Reshaping a minibinder for a DUF7793 protein

The target is a DUF7793 domain-containing protein from a Flavobacteriales bacterium, possibly just one domain of it.

Target sequence: MTKITLNKATCHLLEEGVILVTYKNNVEIDINEVIEIRNTTHQLANGKAFVAIYDAGEDTLITKEAREISAKDGNITNRKAMAIIVKHLGQRIIANFFINLNKKIHPMKAFTNREDAVKWAKQFLDK

Starting minibinder: MSEEEFIKIVFEALFWYFFAGANLEEDLIDGFKKRYPNATDEEAKEFAKKGLKKAEEILKAINQ

Every structure and effect on binding described here comes from a computer prediction, not a measurement.

Q: In the first round, what's the verdict on the binder substitutions F11A and F18V?

A: Neutral. Predicted binding is about the same. Both replace an aromatic ring on the binder's first helix with a smaller hydrophobic side chain. Neither the starting design nor the variant can be placed reliably on the target, so there are no contacts to compare. The starting design stays.

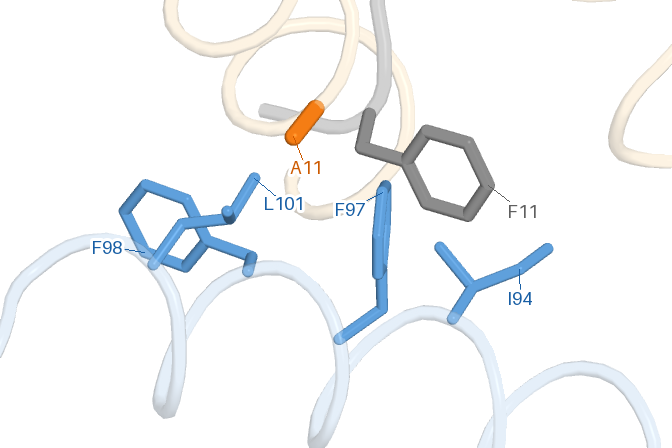
F11A near target I94, F97, F98 and L101, with the old side chain in gray, the new one in orange and target residues in blue. The close-ups each come from a single predicted structure, whose polar contacts are dashed; the text goes by what most predictions agree on, which may be fewer bonds.

Q: Does the variant with F19Y and G21N hold on to the target more tightly?

A: Seemingly yes, going by the prediction, and it now takes up a definite position. Y19, on the first helix, lies against target A56, I62 and I84 and hydrogen-bonds to the backbone of target Y54. Tyrosine plausibly suits this spot because it pairs a greasy ring with a polar tip. N21, in the following loop, contacts target L61. Either substitution could be responsible, and both enter the best design so far.

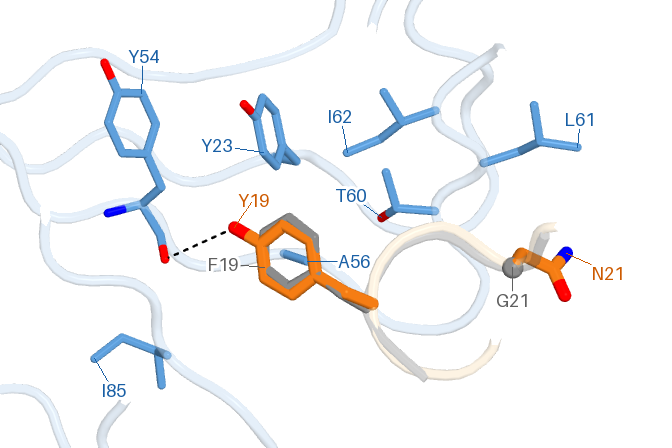
F19Y and G21N with target Y23, Y54, A56, T60, L61, I62 and I85.

Q: Which label fits I62L in the binder: beneficial, detrimental or neutral?

A: Beneficial for predicted binding. On the binder's third helix, isoleucine touches target G90 and I94, and leucine keeps both while also reaching I93. The two side chains are the same size, but leucine branches farther from the backbone, which may fit this hydrophobic stretch of target helix better. L62 is kept.

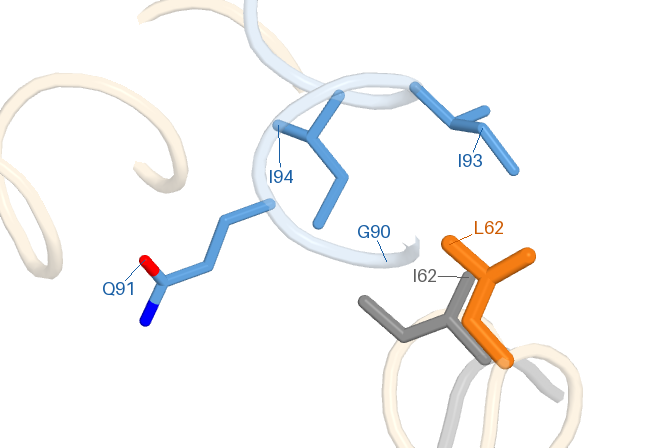
I62L beside target G90, Q91, I93 and I94.

Q: Could D27Y with Q64T weaken the interaction?

A: Yes, it likely weakens it greatly, and the variant has no dependable placement. D27, on the binder's second helix, forms a salt bridge with target R67 that an uncharged tyrosine cannot make. The binder's Q64, at the end of the chain, rests against target G90. The lost charge pair is a reasonable suspect, though this round cannot separate the substitutions. Both are dropped.

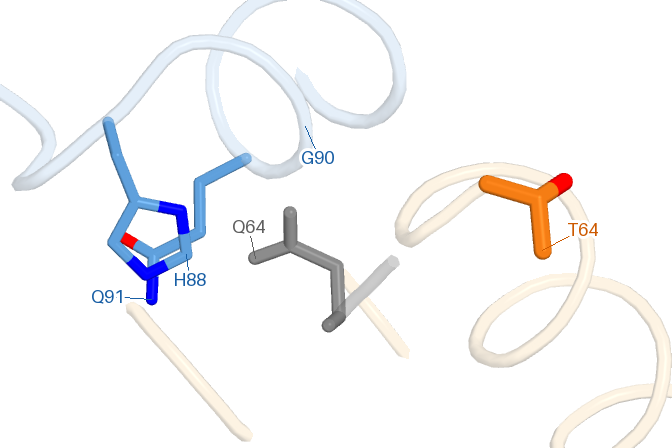
Q64T near target H88, G90 and Q91, with the variant laid onto the earlier design's pose.

Q: Are L14M and Y19F a help, a hindrance or neither?

A: A hindrance to predicted binding. On the first helix, M14 touches target I94 just as leucine does. F19 keeps the ring contacts with target A56, I62 and I84 but, lacking a hydroxyl, loses the hydrogen bond to the Y54 backbone. That suggests the hydroxyl is useful, although the more flexible methionine may also cost something. L14 and Y19 stay.

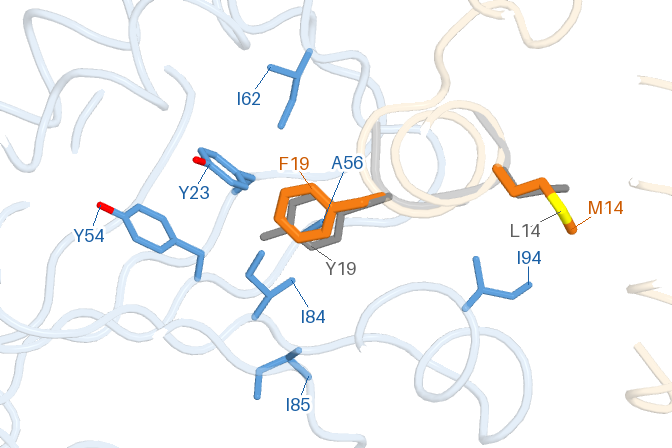
L14M and Y19F with target Y23, Y54, A56, I62, I84, I85 and I94.

Q: What's the verdict on L59I?

A: Unfavourable, with weaker binding predicted. L59, on the third helix, only grazes target I94, and isoleucine has no consistent contact with the target. So small a loss hardly explains the result. Isoleucine, which branches close to the backbone, may sit less comfortably within the binder's own helix. L59 stays.

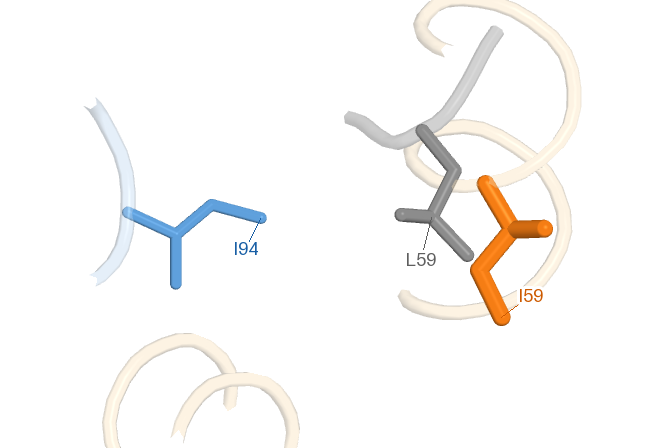
L59I near target I94.

Q: Do I7R and L62W give the binder a tighter hold?

A: Seemingly not; its predicted grip loosens sharply, and the model no longer settles on a bound arrangement. In the best design so far, I7 on the first helix meets target F97, while L62 meets target G90, I93 and I94. Arginine brings charge to a hydrophobic contact, and tryptophan brings much more bulk to a spot that suits leucine. Either could be disruptive, and neither is kept.

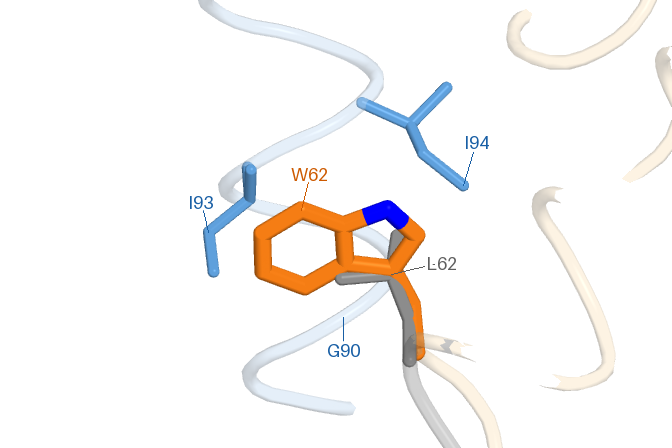
L62W beside target G90, I93 and I94.

Q: Is N21D beneficial, detrimental or neutral?

A: Detrimental, according to the prediction. This loop residue touches target L61 as either asparagine or aspartate, so the contacts don't explain the difference. The shapes are nearly identical, which points to the added negative charge, perhaps unwelcome on a target loop that also carries D59. N21 stays.

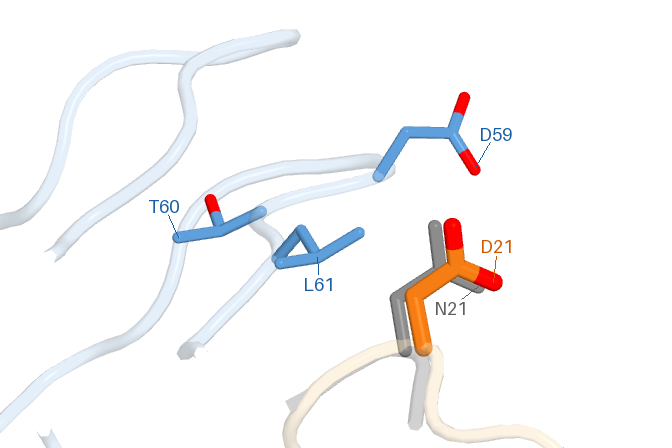
N21D beside target D59, T60 and L61.

Q: Could W16R weaken the interaction?

A: Yes, the prediction is far weaker binding, with no trustworthy placement. W16, on the first helix, lies against target R67. A broad aromatic ring is a good partner for arginine's flat, positively charged end. The substitution removes that ring and puts a like charge in its place, and both effects probably hurt. W16 stays.

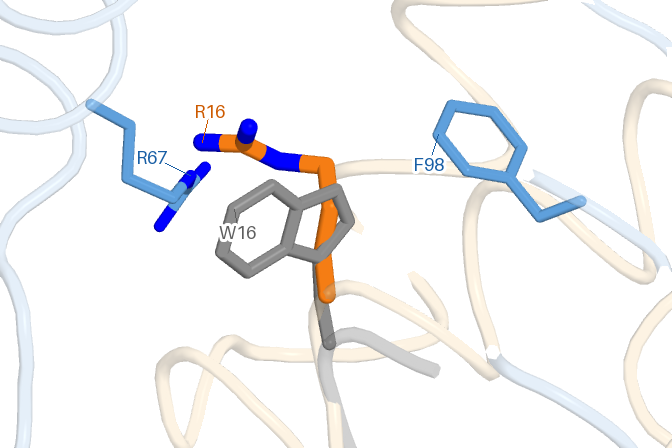
W16R with target R67 and F98.

Q: Do D30A and Q64E help, hinder or do neither?

A: They are predicted to hinder binding. D30, on the second helix, makes a salt bridge with target K64, whereas alanine just brushes that lysine. At the binder's end, glutamate fails to maintain the contact that glutamine makes with target G90. Each substitution gives something up, so the blame can't be assigned, and both are discarded.

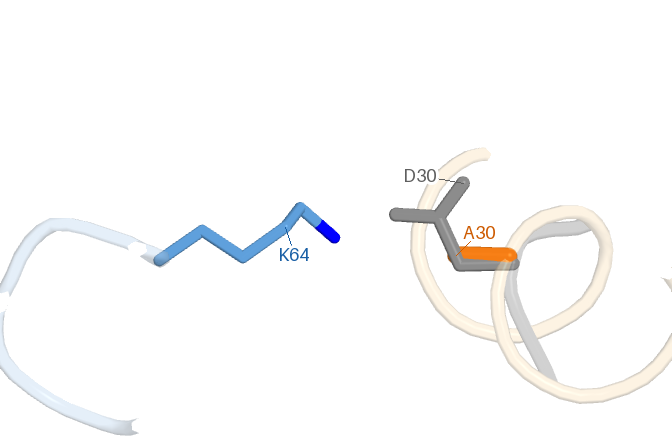
D30A beside target K64.

Q: What's the verdict on F18Q with A22Q?

A: Neutral, with predicted binding essentially unchanged. On the first helix, Q18 keeps phenylalanine's contact with target Q91 but loses the hydrophobic one with I94. In the loop, A22 only skims target R67, while Q22 hydrogen-bonds to the backbone of target I62. The binder's E26 also gains a salt bridge with target K64. The gains may offset the loss, and the best design so far stays as it is.

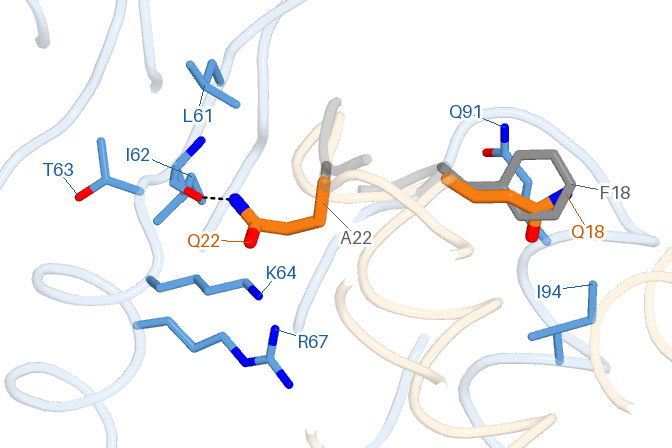
F18Q and A22Q with target L61, I62, T63, K64, R67, Q91 and I94.

Q: Does the variant with E12K and F15Y hold on more tightly?

A: Seemingly not; its modelled grip loosens. Both positions are on the first helix and keep their partners: target F98 for residue 12, and target I84, A95 and F98 for residue 15. The contacts therefore offer no explanation. Tyrosine's hydroxyl may be poorly accommodated in such oily surroundings, or the charge reversal at 12 may be costly. Neither is kept.

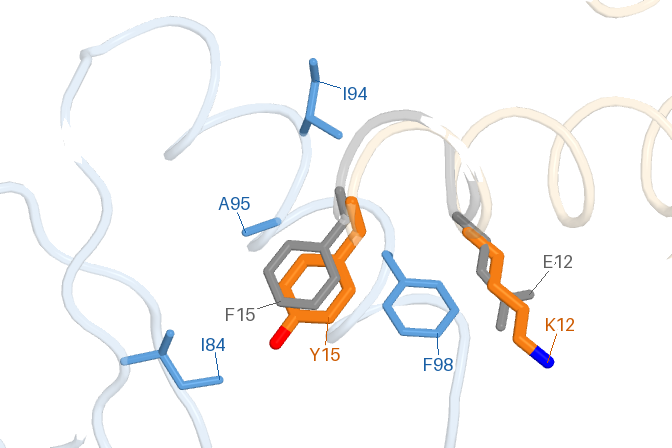
E12K and F15Y with target I84, I94, A95 and F98.

Q: Which label suits K8F with F18V: beneficial, detrimental or neutral?

A: Beneficial, the model predicts. K8, early in the first helix, touches only target L101, while phenylalanine spreads across F98, L101 and N102, a largely hydrophobic patch that should welcome a ring. V18 retains the contacts with target Q91 and I94 despite its smaller size. Elsewhere, the binder's F15 gains target M108, while Y19 loses target A56 and L62 loses target G90. F8 is the tempting explanation, but it is not tested alone. Both substitutions are carried forward.

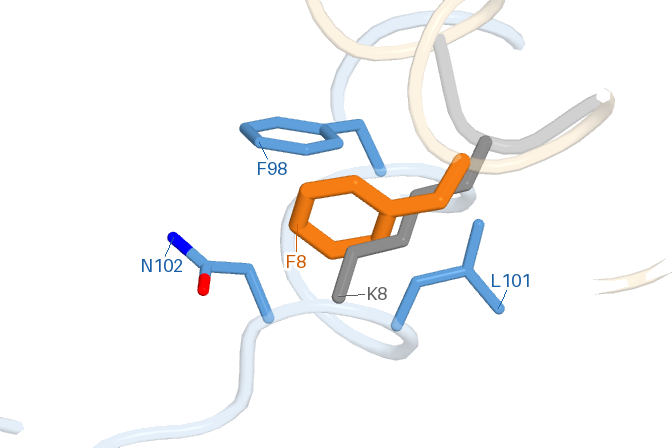
K8F beside target F98, L101 and N102.

Q: Could D27F weaken the interaction?

A: Yes, it likely weakens it severely, leaving no reliable bound position. Phenylalanine cannot replace the salt bridge between D27 and target R67. This echoes the round with D27Y, but here the substitution is alone, giving firmer grounds to infer that this site prefers a small acid to a bulky, uncharged ring. D27 stays.

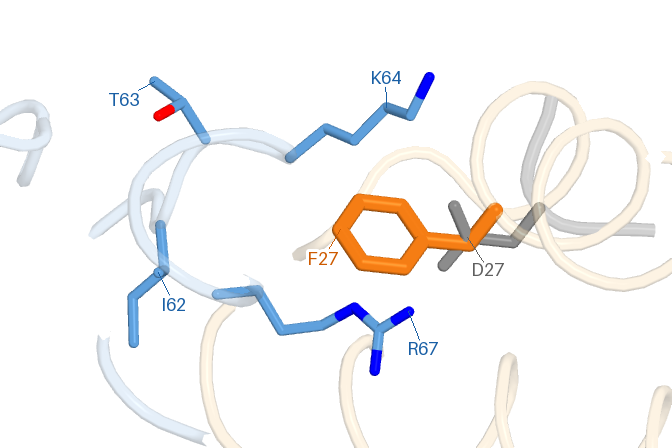
D27F with target I62, T63, K64 and R67.

Q: Is A20F a help, a hindrance or neither?

A: A help to predicted binding. A20, at the end of the first helix, touches target I62 and shares a backbone-to-backbone hydrogen bond with it. Phenylalanine gives up that bond but contacts target Y23, A56, T60, L61 and I62, apparently filling a mostly hydrophobic space that alanine leaves open. Its neighbours adjust: W16 picks up target I62, while Y19 loses that residue and regains target A56. F20 joins the best design so far.

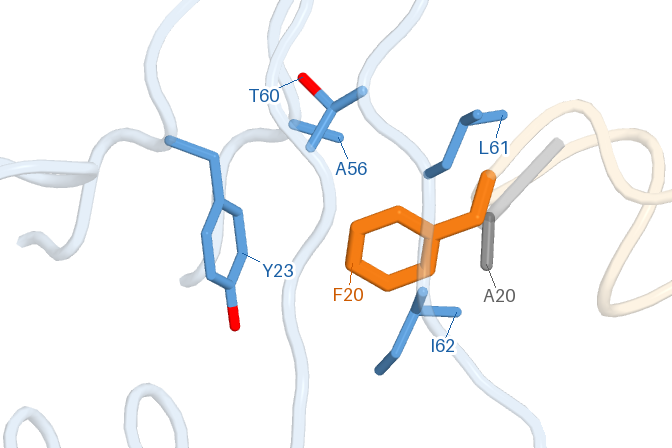
A20F among target Y23, A56, T60, L61 and I62.

Q: What's the verdict on F8Y with D27E?

A: Unfavourable, with weaker computed binding. Y8 still lies against target F98 and L101 and now hydrogen-bonds to N102. E27 keeps the salt bridges that D27 by now makes with both target K64 and R67. The binder's N21 even gains a contact with target D59 and a hydrogen bond to the T60 backbone. These contacts don't account for the decline, a reminder that extra hydrogen bonds need not improve a design. Both substitutions are dropped.

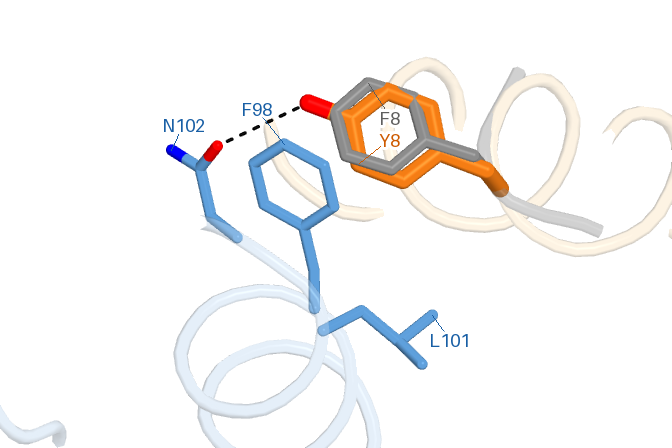
F8Y beside target F98, L101 and N102.

Q: Do F8W and A22V tighten the hold?

A: Seemingly not; the predicted grip is much looser, and the variant's position becomes uncertain. Tryptophan may be too large for the spot where F8 meets target F98, L101 and N102. A22 hardly reaches target R67, but a branched valine could strain the binder's loop. Neither is kept.

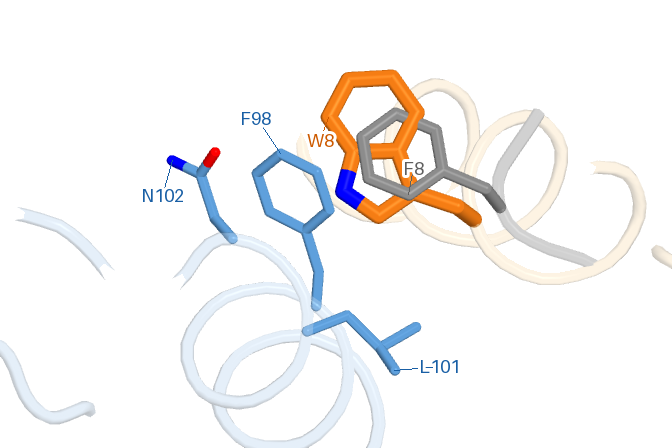
F8W from the variant with A22V, beside target F98, L101 and N102.

Q: Is F8W with D30S beneficial, detrimental or neutral?

A: Strongly detrimental to predicted binding. W8 reaches the same target residues as phenylalanine, and S30 hydrogen-bonds to target K64, which D30 at this stage simply rests against. Farther away, the binder's F20 loses target L61 and its I58 loses target I94, suggesting a shift across the interface. Both variants carrying W8 fare badly, which casts suspicion on its bulk, though each has a second substitution. F8 and D30 stay.

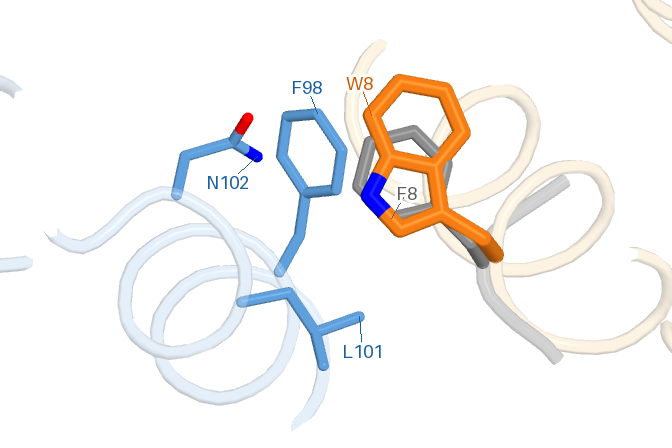
F8W from the variant with D30S, beside target F98, L101 and N102.

The best design overall is the one from the A20F round, carrying K8F, F18V, F19Y, A20F, G21N and I62L. It is predicted to bind far better than the starting design, with a confidently modelled interface.

Final minibinder: MSEEEFIFIVFEALFWYVYFNANLEEDLIDGFKKRYPNATDEEAKEFAKKGLKKAEEILKALNQ

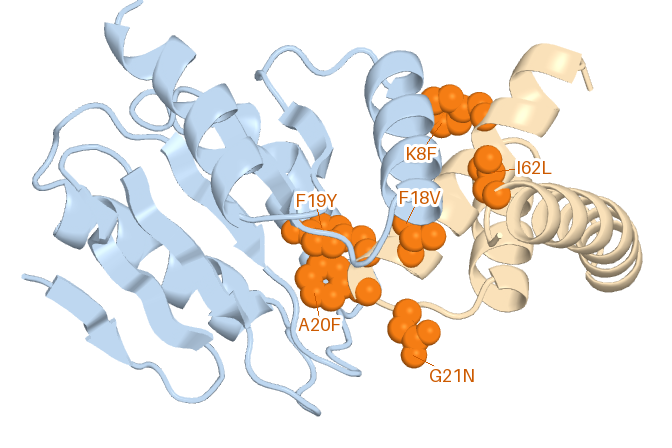
The whole final complex, with the target in pale blue, the binder in pale orange and side chains that differ from the start as orange spheres.

The predictions favor a binder whose first helix presents a hydrophobic, largely aromatic face. Phenylalanines at binder positions 8, 11 and 15 cover the target helix from I94 to N102, with E12 alongside target F98 and F15 also reaching target I84 and M108. Valine suffices at 18, while I58 and L62 on the third helix close around target I94, with leucine preferred to isoleucine at 62.

Toward the other end of the site, the predictions favor phenylalanine at 20 against target Y23, A56 and the T60 to I62 loop, and neutral asparagine over aspartate at 21. Tyrosine looks preferable at 19, although its early hydrogen bond is not among the final contacts. The target's positive K64 and R67 are best met by aspartate at 27, with tryptophan at 16 against R67 and aspartate at 30 beside K64.

The clearest things to avoid are arginine at 16, an aromatic ring at 27, aspartate at 21 and isoleucine at 59. Tryptophan at 8 or 62, arginine at 7 and tyrosine at 8 or 15 also look risky, though each appears only alongside another substitution.